Substitutions in a minibinder against an actinomycete type 11 methyltransferase

The target was a type 11 methyltransferase from Actinomycetes, or possibly one domain of it. Its site consisted mainly of β-strands rich in aromatic residues, bordered by helical and loop residues.

Target sequence: MKAAEVLRPGGRLAAFWHVFEPPPIVAENLAAVYRRLIPGFPPRESGPRKPALDGYRPLLARAAGGIREAGAFGESEEWRFGWQRFYTRDEWLDQMPTSGILTRLPPDALSEVLAEAGAAIDGIGGGFTMAYVTVVVTAARL

Starting binder, 63 residues: SILIKEFKDPDGKPDIVLAALDGPIINKEIIKKILKRLAEMDGAKEAVLYYGNDTYEFKIELD

A model of the two together, with the target as the first chain:
């Protein structure tokens, strides 16, 4: 990690990303589209729905471990910031091609996923509020 | 994985380096909250945000 070469001694590194927490009805409807249309999309899990943050635990562990292994930083801290954003159907569809598993789809497959996701959003009212948690991992340079 | 770019600063190295690890979702209010909390811990005055291929330099004043 080259962050220590950029920071002054005593400075602080922070890295962040955003975790999605869609409303359950939205999550269920979009996941059904993905399961039909995206090869290898995970099957529906049995039991209670897990918070999205649980799926990000390995990423958090890797970030904290990478900082620690660099040897130039003190103990890491984790911070979380909650926020929300309303998306119309079209606003959500516009950003879908830039994220996750969808970035690797051929154009025809992507178009079909977008059409089916749009229909699913129309069926729940044409828009929805996404809840986000921004997760920060931070450590001081020694 | 963390995306870090080298910072060119003619006056020195920054007090804070903040790096976005995912795509284009931007919330300026959350970035301000992160920077404020970081600055309050260390009394920092200068921060650099790395976001994709872009670099943003901030000067920070604590109220």
């Amino acid at each position: 990690m080259k962050a220590a070469e950029v920071l002054r001694p005593g400075g602080r590194l922070a890295a962040f990303w955003h975790v999605f927490e869609p409303p359950p009805i939205v999550a269920e409807n979009l996941a059904a589209v993905y399961r039909r249309l995206i090869p290898g999309f995970p099957p529906r899990e049995s039991g209670p729905r897990k918070p999205a943050l649980d799926g990000y635990r390995p990423l958090l562990a890797r970030a904290a471990g990478g900082i620690r292994e660099a040897g130039a930083f003190g103990e890491s801290e984790e911070w979380r910031f909650g926020w929300q954003r309303f998306y119309t159907r079209d606003e959500w569809l516009d950003q879908m091609p830039t994220s996750g598993i969808l970035t690797r789809l051929p154009p025809d497959a992507l178009s079909e996923v977008l059409a089916e996701a749009g229909a699913a959003i129309d069926g729940i009212g044409g828009g929805f509020t996404m809840a986000y948690v921004t997760v920060v991992v931070t450590a001081a340079r020694l | 994985s963390i995306l870090i770019k080298e910072f060119k600063d003619p006056d020195g190295k920054p007090d804070i380096v903040l790096a976005a690890l995912d795509g284009p979702i931007i919330n300026k209010e959350i970035i301000k909250k992160i920077l404020k909390r970081l600055a309050e811990m260390d009394g920092a005055k200068e921060a650099v945000l790395y976001y994709g291929n872009d670099t943003y330099e901030f000067k920070i004043e604590l109220d």

The binder's second strand paired with the backbone of target Arg12, Ala14 and Phe16, while its helix lay across target Trp79, Phe81 and Trp83. All structures and binding outcomes were computed, and none was measured. Each candidate was built on and compared with the reference, the best design up to that point. Residues belong to the binder unless assigned to the target.

1. L21M replaced a leucine just beyond the second strand that touched target Ala15, Phe16 and Trp17. Predicted affinity increased, and the candidate became the reference. Methionine kept those contacts and the backbone hydrogen bond to target Phe16, while Ile26 took over from Ile25 at target His18 and Tyr132. The more flexible side chain may have let the adjoining loop settle differently.

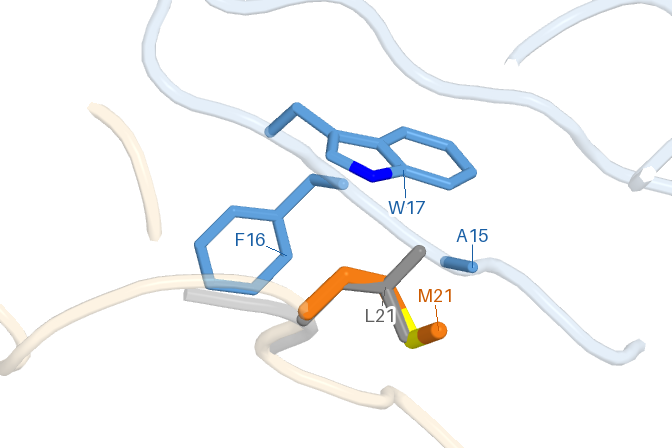
L21M is shown with the old side chain in gray, the new one in orange, and target Ala15, Phe16 and Trp17 in blue. In every panel, a dashed line is a polar contact in that particular model; only those that persist from model to model count as bonds in the text.

2. K33E+I34L changed two helix residues that rested on target Phe81, with Ile34 also reaching target Phe16 and Val136. Predicted affinity was essentially unchanged, and the reference stood. Glu33 made no lasting contact and Leu34 lost target Val136, but Leu49 gained target Phe16, perhaps compensating.

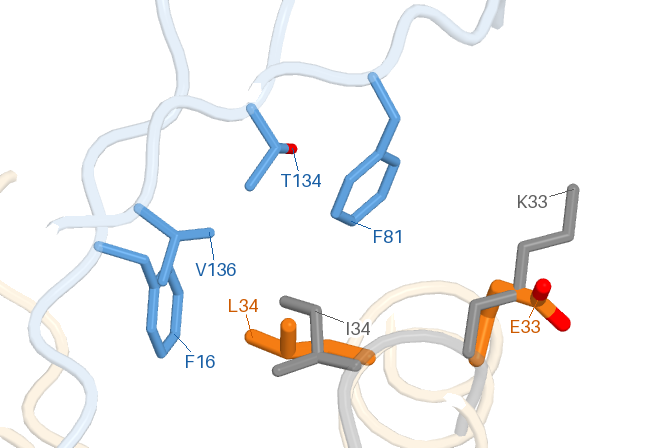
K33E+I34L is shown with target Phe16, Phe81, Thr134 and Val136.

3. L18I+I26P altered a strand leucine lying on target Ala14 and Phe16, and a loop isoleucine touching target His18, Trp83 and Tyr132. By the model, the candidate was far less likely to bind. No reliable bound arrangement emerged, so contacts could not explain the result.

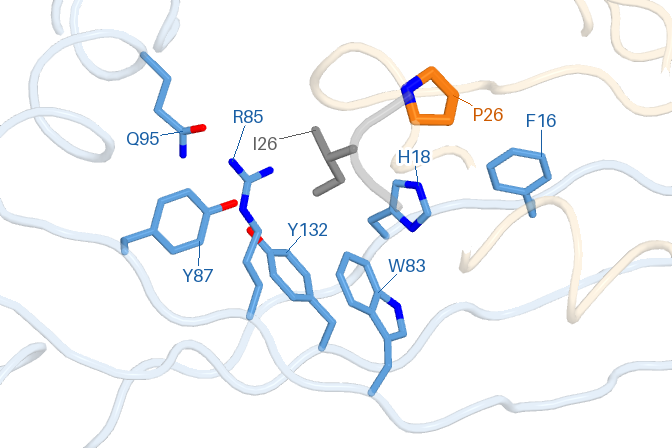
I26P is shown with nearby target residues, including His18, Trp83, Arg85 and Tyr132.

4. A19I+I25P changed a strand alanine beside target Ala15 and a loop isoleucine with no stable contact. The pair was computed to be favorable and was carried forward. Ile19 additionally reached target Met1 and Leu13, while Pro25 replaced Ile26 against target His18, Trp83 and Tyr132. A larger strand-favoring side chain, a stiffer loop, or both could have helped.

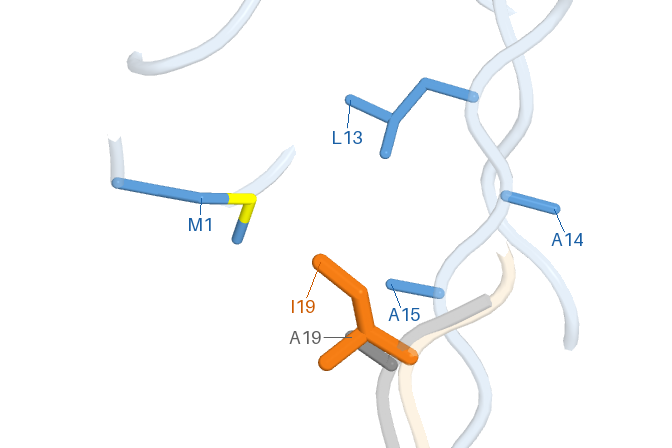
A19I is shown with target Met1, Leu13, Ala14 and Ala15.

5. D15M+I34V replaced a loop aspartate salt-bridged to target Arg8 and the helix isoleucine on target Phe16, Phe81 and Val136. Predicted affinity decreased sharply. Met15 kept only its backbone bond to target Arg12, and Val34 no longer reached target Phe16. Losing the charge pair or the hydrophobic contact could each have been costly.

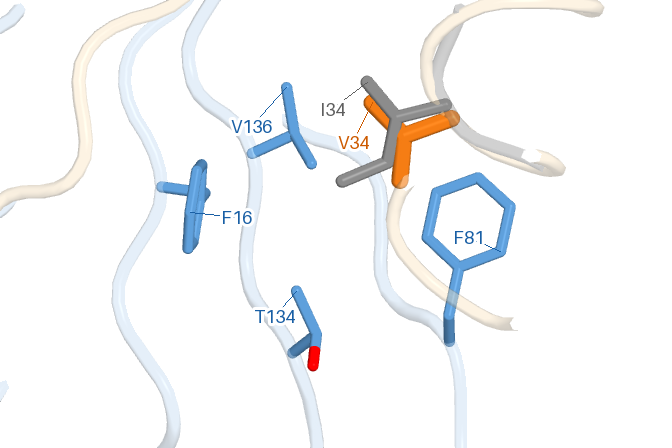
I34V is shown with target Phe16, Phe81, Thr134 and Val136.

6. L18T+P24L changed the leucine on target Ala14 and Phe16, and a loop proline that grazed target Gln95. The combination was computed to be unfavorable. Leu24 gained target His18 and Phe20, but Thr18 left target Phe16 and scarcely met target Ala14. A small polar residue probably covered this nonpolar patch poorly.

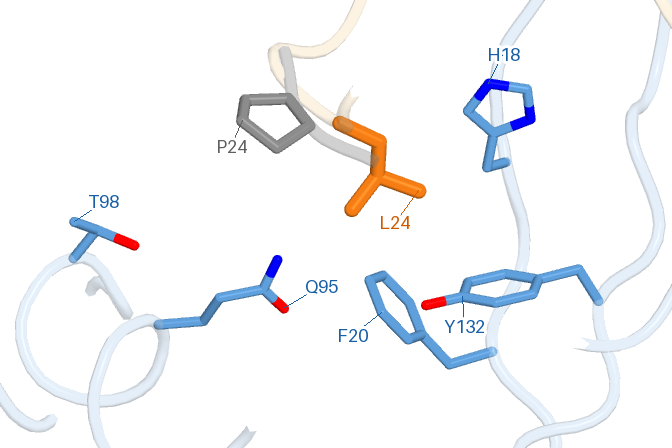
P24L is shown with target His18, Phe20, Gln95, Thr98 and Tyr132.

7. I30V+Y51N shortened a helix residue contacting target Phe81, Trp83 and Thr134, and a third-strand tyrosine brushing target Phe16 and His18. The model rated binding less likely. Val30 lost target Phe81 and Asn51 had no persistent contact, suggesting that the smaller side chains left the aromatic surface less well covered.

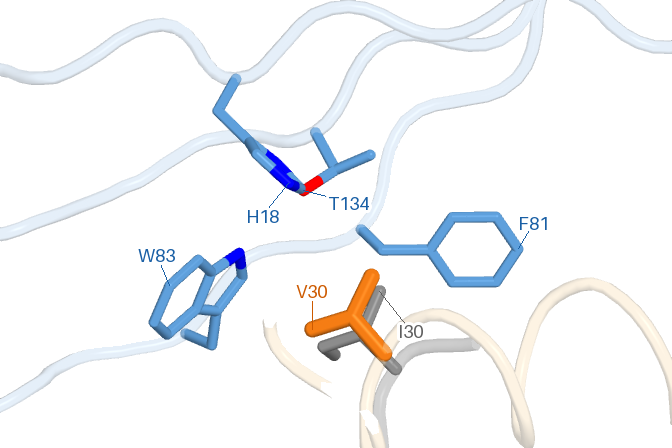
I30V is shown with target His18, Phe81, Trp83 and Thr134.

8. K13P+V17L replaced a loop lysine that lay along target residues 5–8, close to target Arg141, and a strand valine touching target Leu7 and Leu13. Predicted affinity rose, making this the new reference. Pro13 touched only target Arg8, and Leu17 met target Ala3, Val6 and Leu13. Relief of repulsion between positive charges and leucine's longer reach were both plausible causes.

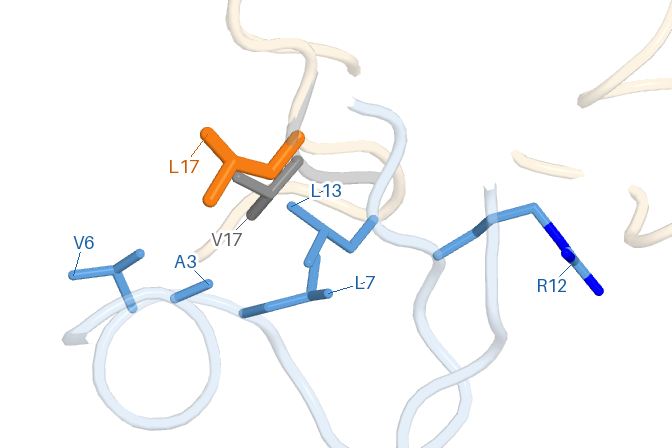
V17L is shown with target Ala3, Val6, Leu7, Arg12 and Leu13.

9. M41S+D42V changed a helix methionine resting on target Arg12 and Trp79, and the following aspartate, which formed a salt bridge with that arginine. The pair was computed to be strongly unfavorable. Ser41 hardly reached the target, and Val42 touched target Gly11 and Arg12 with no charge to offer. The lost tryptophan contact and salt bridge may both have mattered.

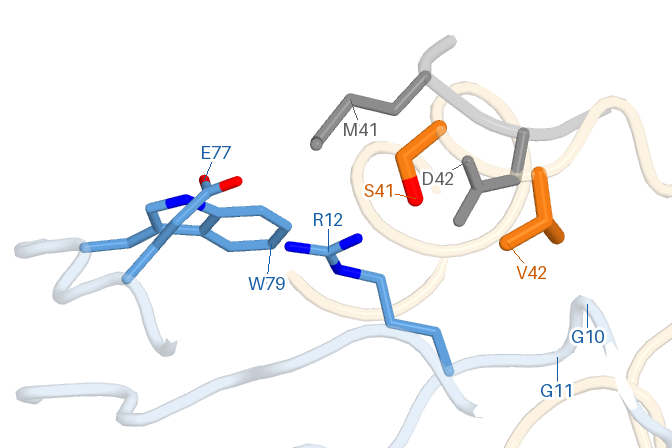
M41S+D42V is shown with target Gly10, Gly11, Arg12, Glu77 and Trp79.

10. A39S altered a helix alanine with no regular target contact. Predicted affinity decreased. Ser39 made no contact either, although the distant Pro24 shifted off target His18, Trp83 and Tyr132. Local contacts offered no explanation, but serine's lower helix propensity may have unsettled the binder.

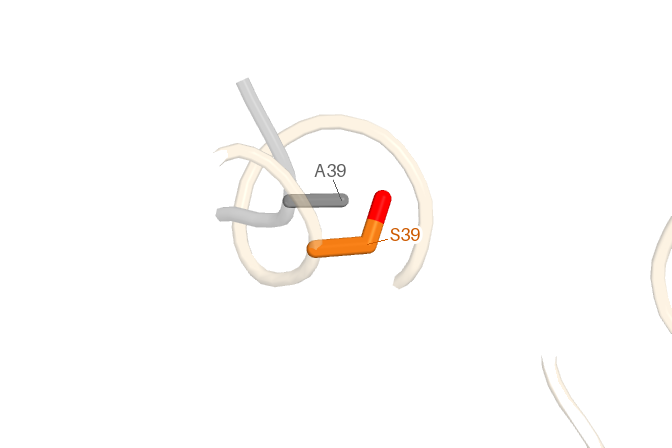
A39S is shown with no target residue close enough to be drawn.

11. D9E+M41S lengthened a loop aspartate that lacked stable contacts and again replaced the methionine on target Arg12 and Trp79. Binding became much less likely, by the model. Glu9 remained unengaged, and Ser41 lost target Trp79. Because Asp42 was intact this time, the result pointed toward the methionine, although M41S was not tested alone.

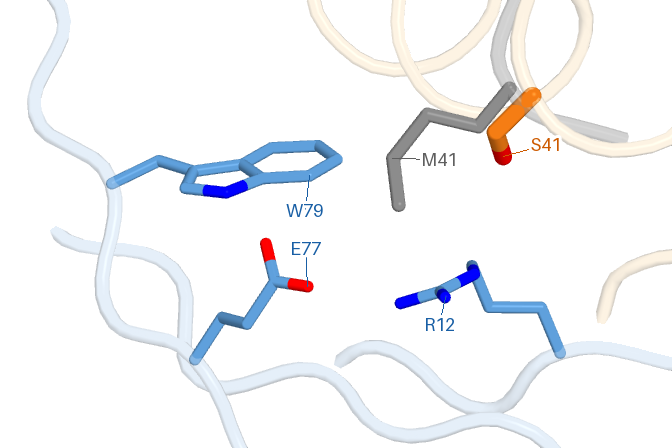
M41S is shown with target Arg12, Glu77 and Trp79.

12. L17W enlarged the strand residue seated against target Ala3, Val6 and Leu13. A large decrease in predicted affinity followed. Trp17 kept the backbone bonds and added target Lys2 and Leu7, but lost target Leu13. The ring was probably too bulky for the space that leucine had filled.

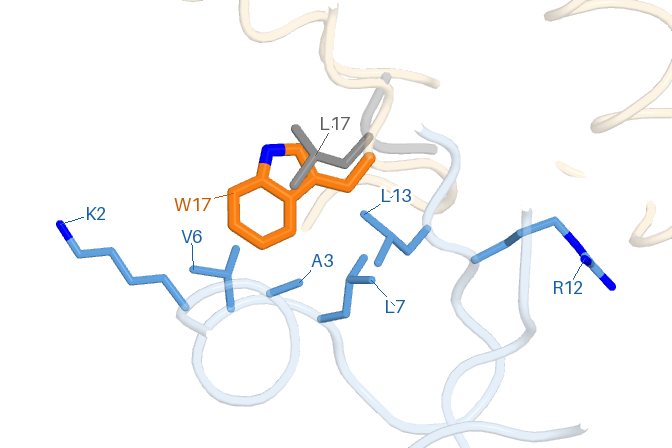
L17W is shown with target Lys2, Ala3, Val6, Leu7, Arg12 and Leu13.

13. P24I+G43P replaced the loop proline, by then lying on target His18, Trp83 and Tyr132, and a noncontacting glycine after the helix. The candidate was more likely to bind, by the model, and became the reference. Ile24 kept all three contacts and added target Gln95, while Pro43 just grazed target Arg8. Fuller packing or a more rigid loop after the helix might have accounted for the gain.

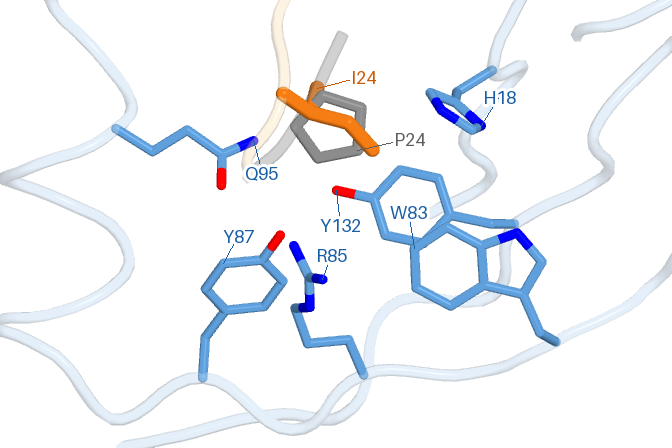
P24I is shown with nearby target residues, including His18, Trp83, Gln95 and Tyr132.

14. A20K+L38M changed a strand alanine on target Phe16 and a helix leucine among target Arg12, Ala14, Trp79 and Thr138. Predicted affinity fell steeply. Lys20 still touched target Phe16, but Met38 lost target Thr138 and Ile24 left target Trp83. A charge beside the hydrophobic interface or a poorer fit at position 38 could have been responsible.

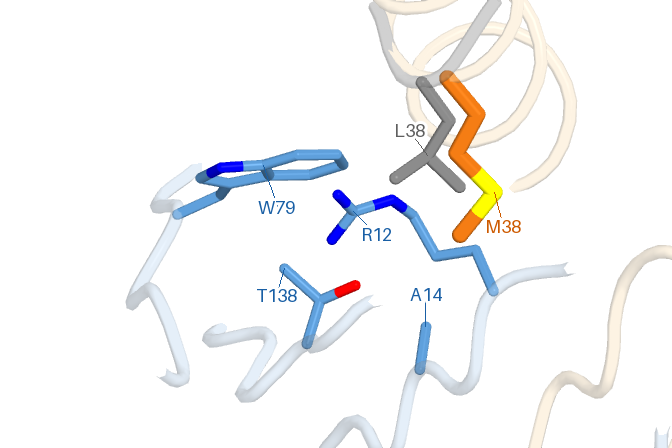
L38M is shown with target Arg12, Ala14, Trp79 and Thr138.

15. L18M+A20Q altered two strand residues on target Phe16, of which Leu18 also met target Ala14. The pair was computed to be roughly neutral and was not retained. Both new residues kept contact with target Phe16, though Met18 lost target Ala14. Flexible, uncharged side chains appeared to be tolerated here.

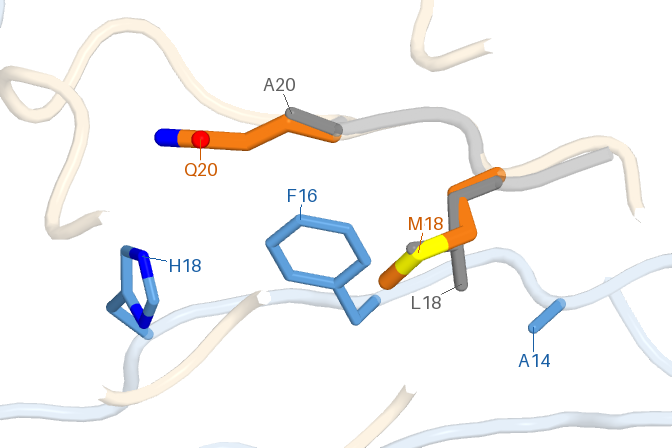
L18M+A20Q is shown with target Ala14, Phe16 and His18.

16. I19L+P25I replaced the strand isoleucine on target Leu13 and a loop proline that touched target Gln95 and hydrogen-bonded through its backbone to target Arg85. The model found binding less likely. Leu19 kept its contacts and added target Ala15, whereas Ile25 disengaged and Ile24 lost target His18 and Trp83. This suggested, without proving, that proline had held the loop in place.

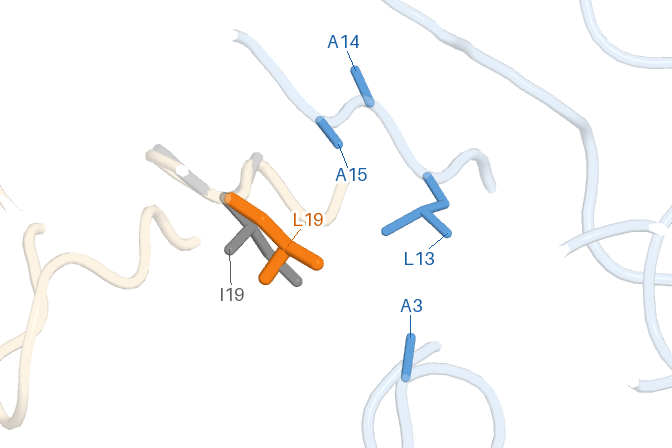
I19L is shown with target Ala3, Leu13, Ala14 and Ala15.

17. N27G removed a side chain just before the helix that leaned on target Trp83. The substitution was computed to be unfavorable. Gly27 made no lasting contact, and Asp22 and Ile24 also lost packing. Glycine probably loosened the loop as well as removing a direct contact.

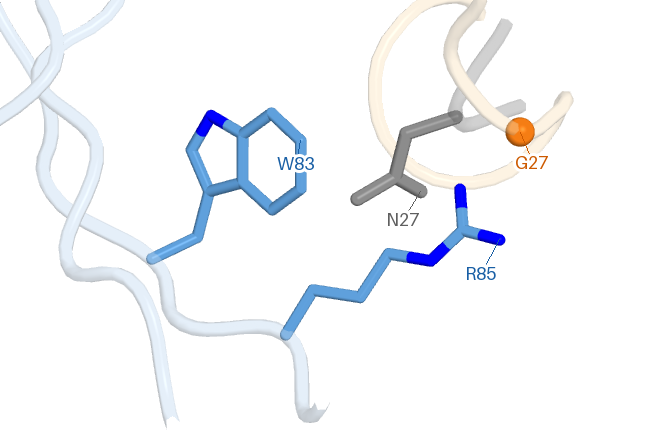
N27G is shown with target Trp83 and Arg85.

18. A20Q+D63N changed the alanine on target Phe16 and the noncontacting C-terminal aspartate. Predicted affinity stayed about level, and the reference was kept. Gln20 remained on target Phe16, which Leu18 left and Ile34 joined, possibly an even exchange. Asn63 stayed unengaged.

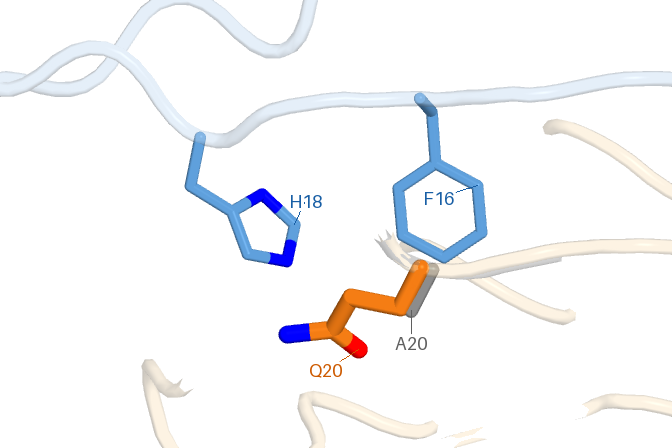
A20Q is shown with target Phe16 and His18.

19. I60L altered a fourth-strand residue outside the interface. By the model, binding was about as likely as before, and the substitution was not adopted. Leu60 likewise formed no stable contact, consistent with a conservative change away from the site.

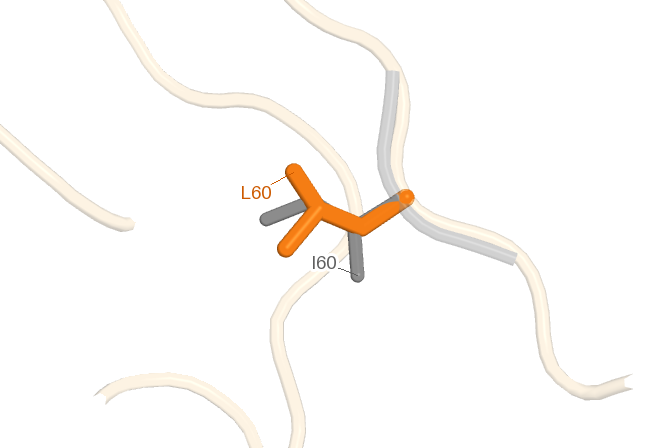
I60L is shown with no target residue near enough to be drawn.

The best design was candidate 13, carrying K13P+V17L+A19I+L21M+P24I+I25P+G43P. Its interface was modelled with confidence, and it was predicted to be far more likely to bind than the starting binder.

Final sequence: SILIKEFKDPDGPPDILLIAMDGIPINKEIIKKILKRLAEMDPAKEAVLYYGNDTYEFKIELD

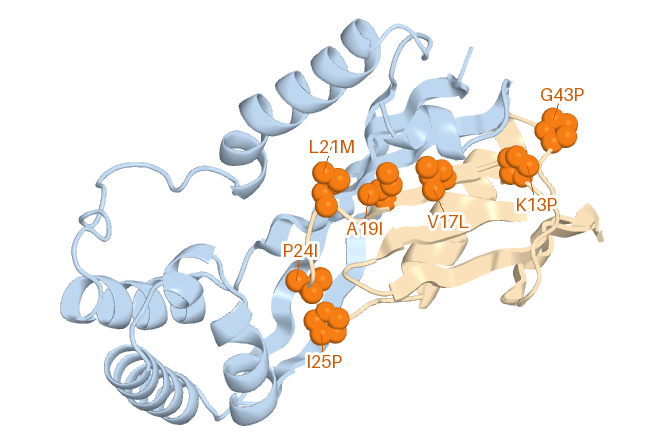
The whole final complex is shown with the target in pale blue, the binder in pale orange, and side chains that differ from the start as orange spheres.

Overall, the predictions favored a binder strand paired with target residues 12–16 and lined with medium-sized hydrophobic side chains: Leu17, Leu18, Ile19 and the adjoining Met21. Methionine at 18 and glutamine at 20 were tolerated. In the following loop, they favored Ile24 against target His18, Trp83 and Tyr132, supported by Pro25 and Asn27. On the helix, they favored nonpolar Ile30, Ile34, Leu38 and Met41 over the target's aromatic face, with acidic loop residues at 15 and 42 opposite target Arg8 and Arg12.

The predictions argued directly against tryptophan at 17, glycine at 27 and serine at 39. Less certainly, because the evidence came from paired substitutions, they disfavored lysine at 13 or 20, β-branched residues at 18, smaller side chains on the helix's contact face, and loss of either salt bridge.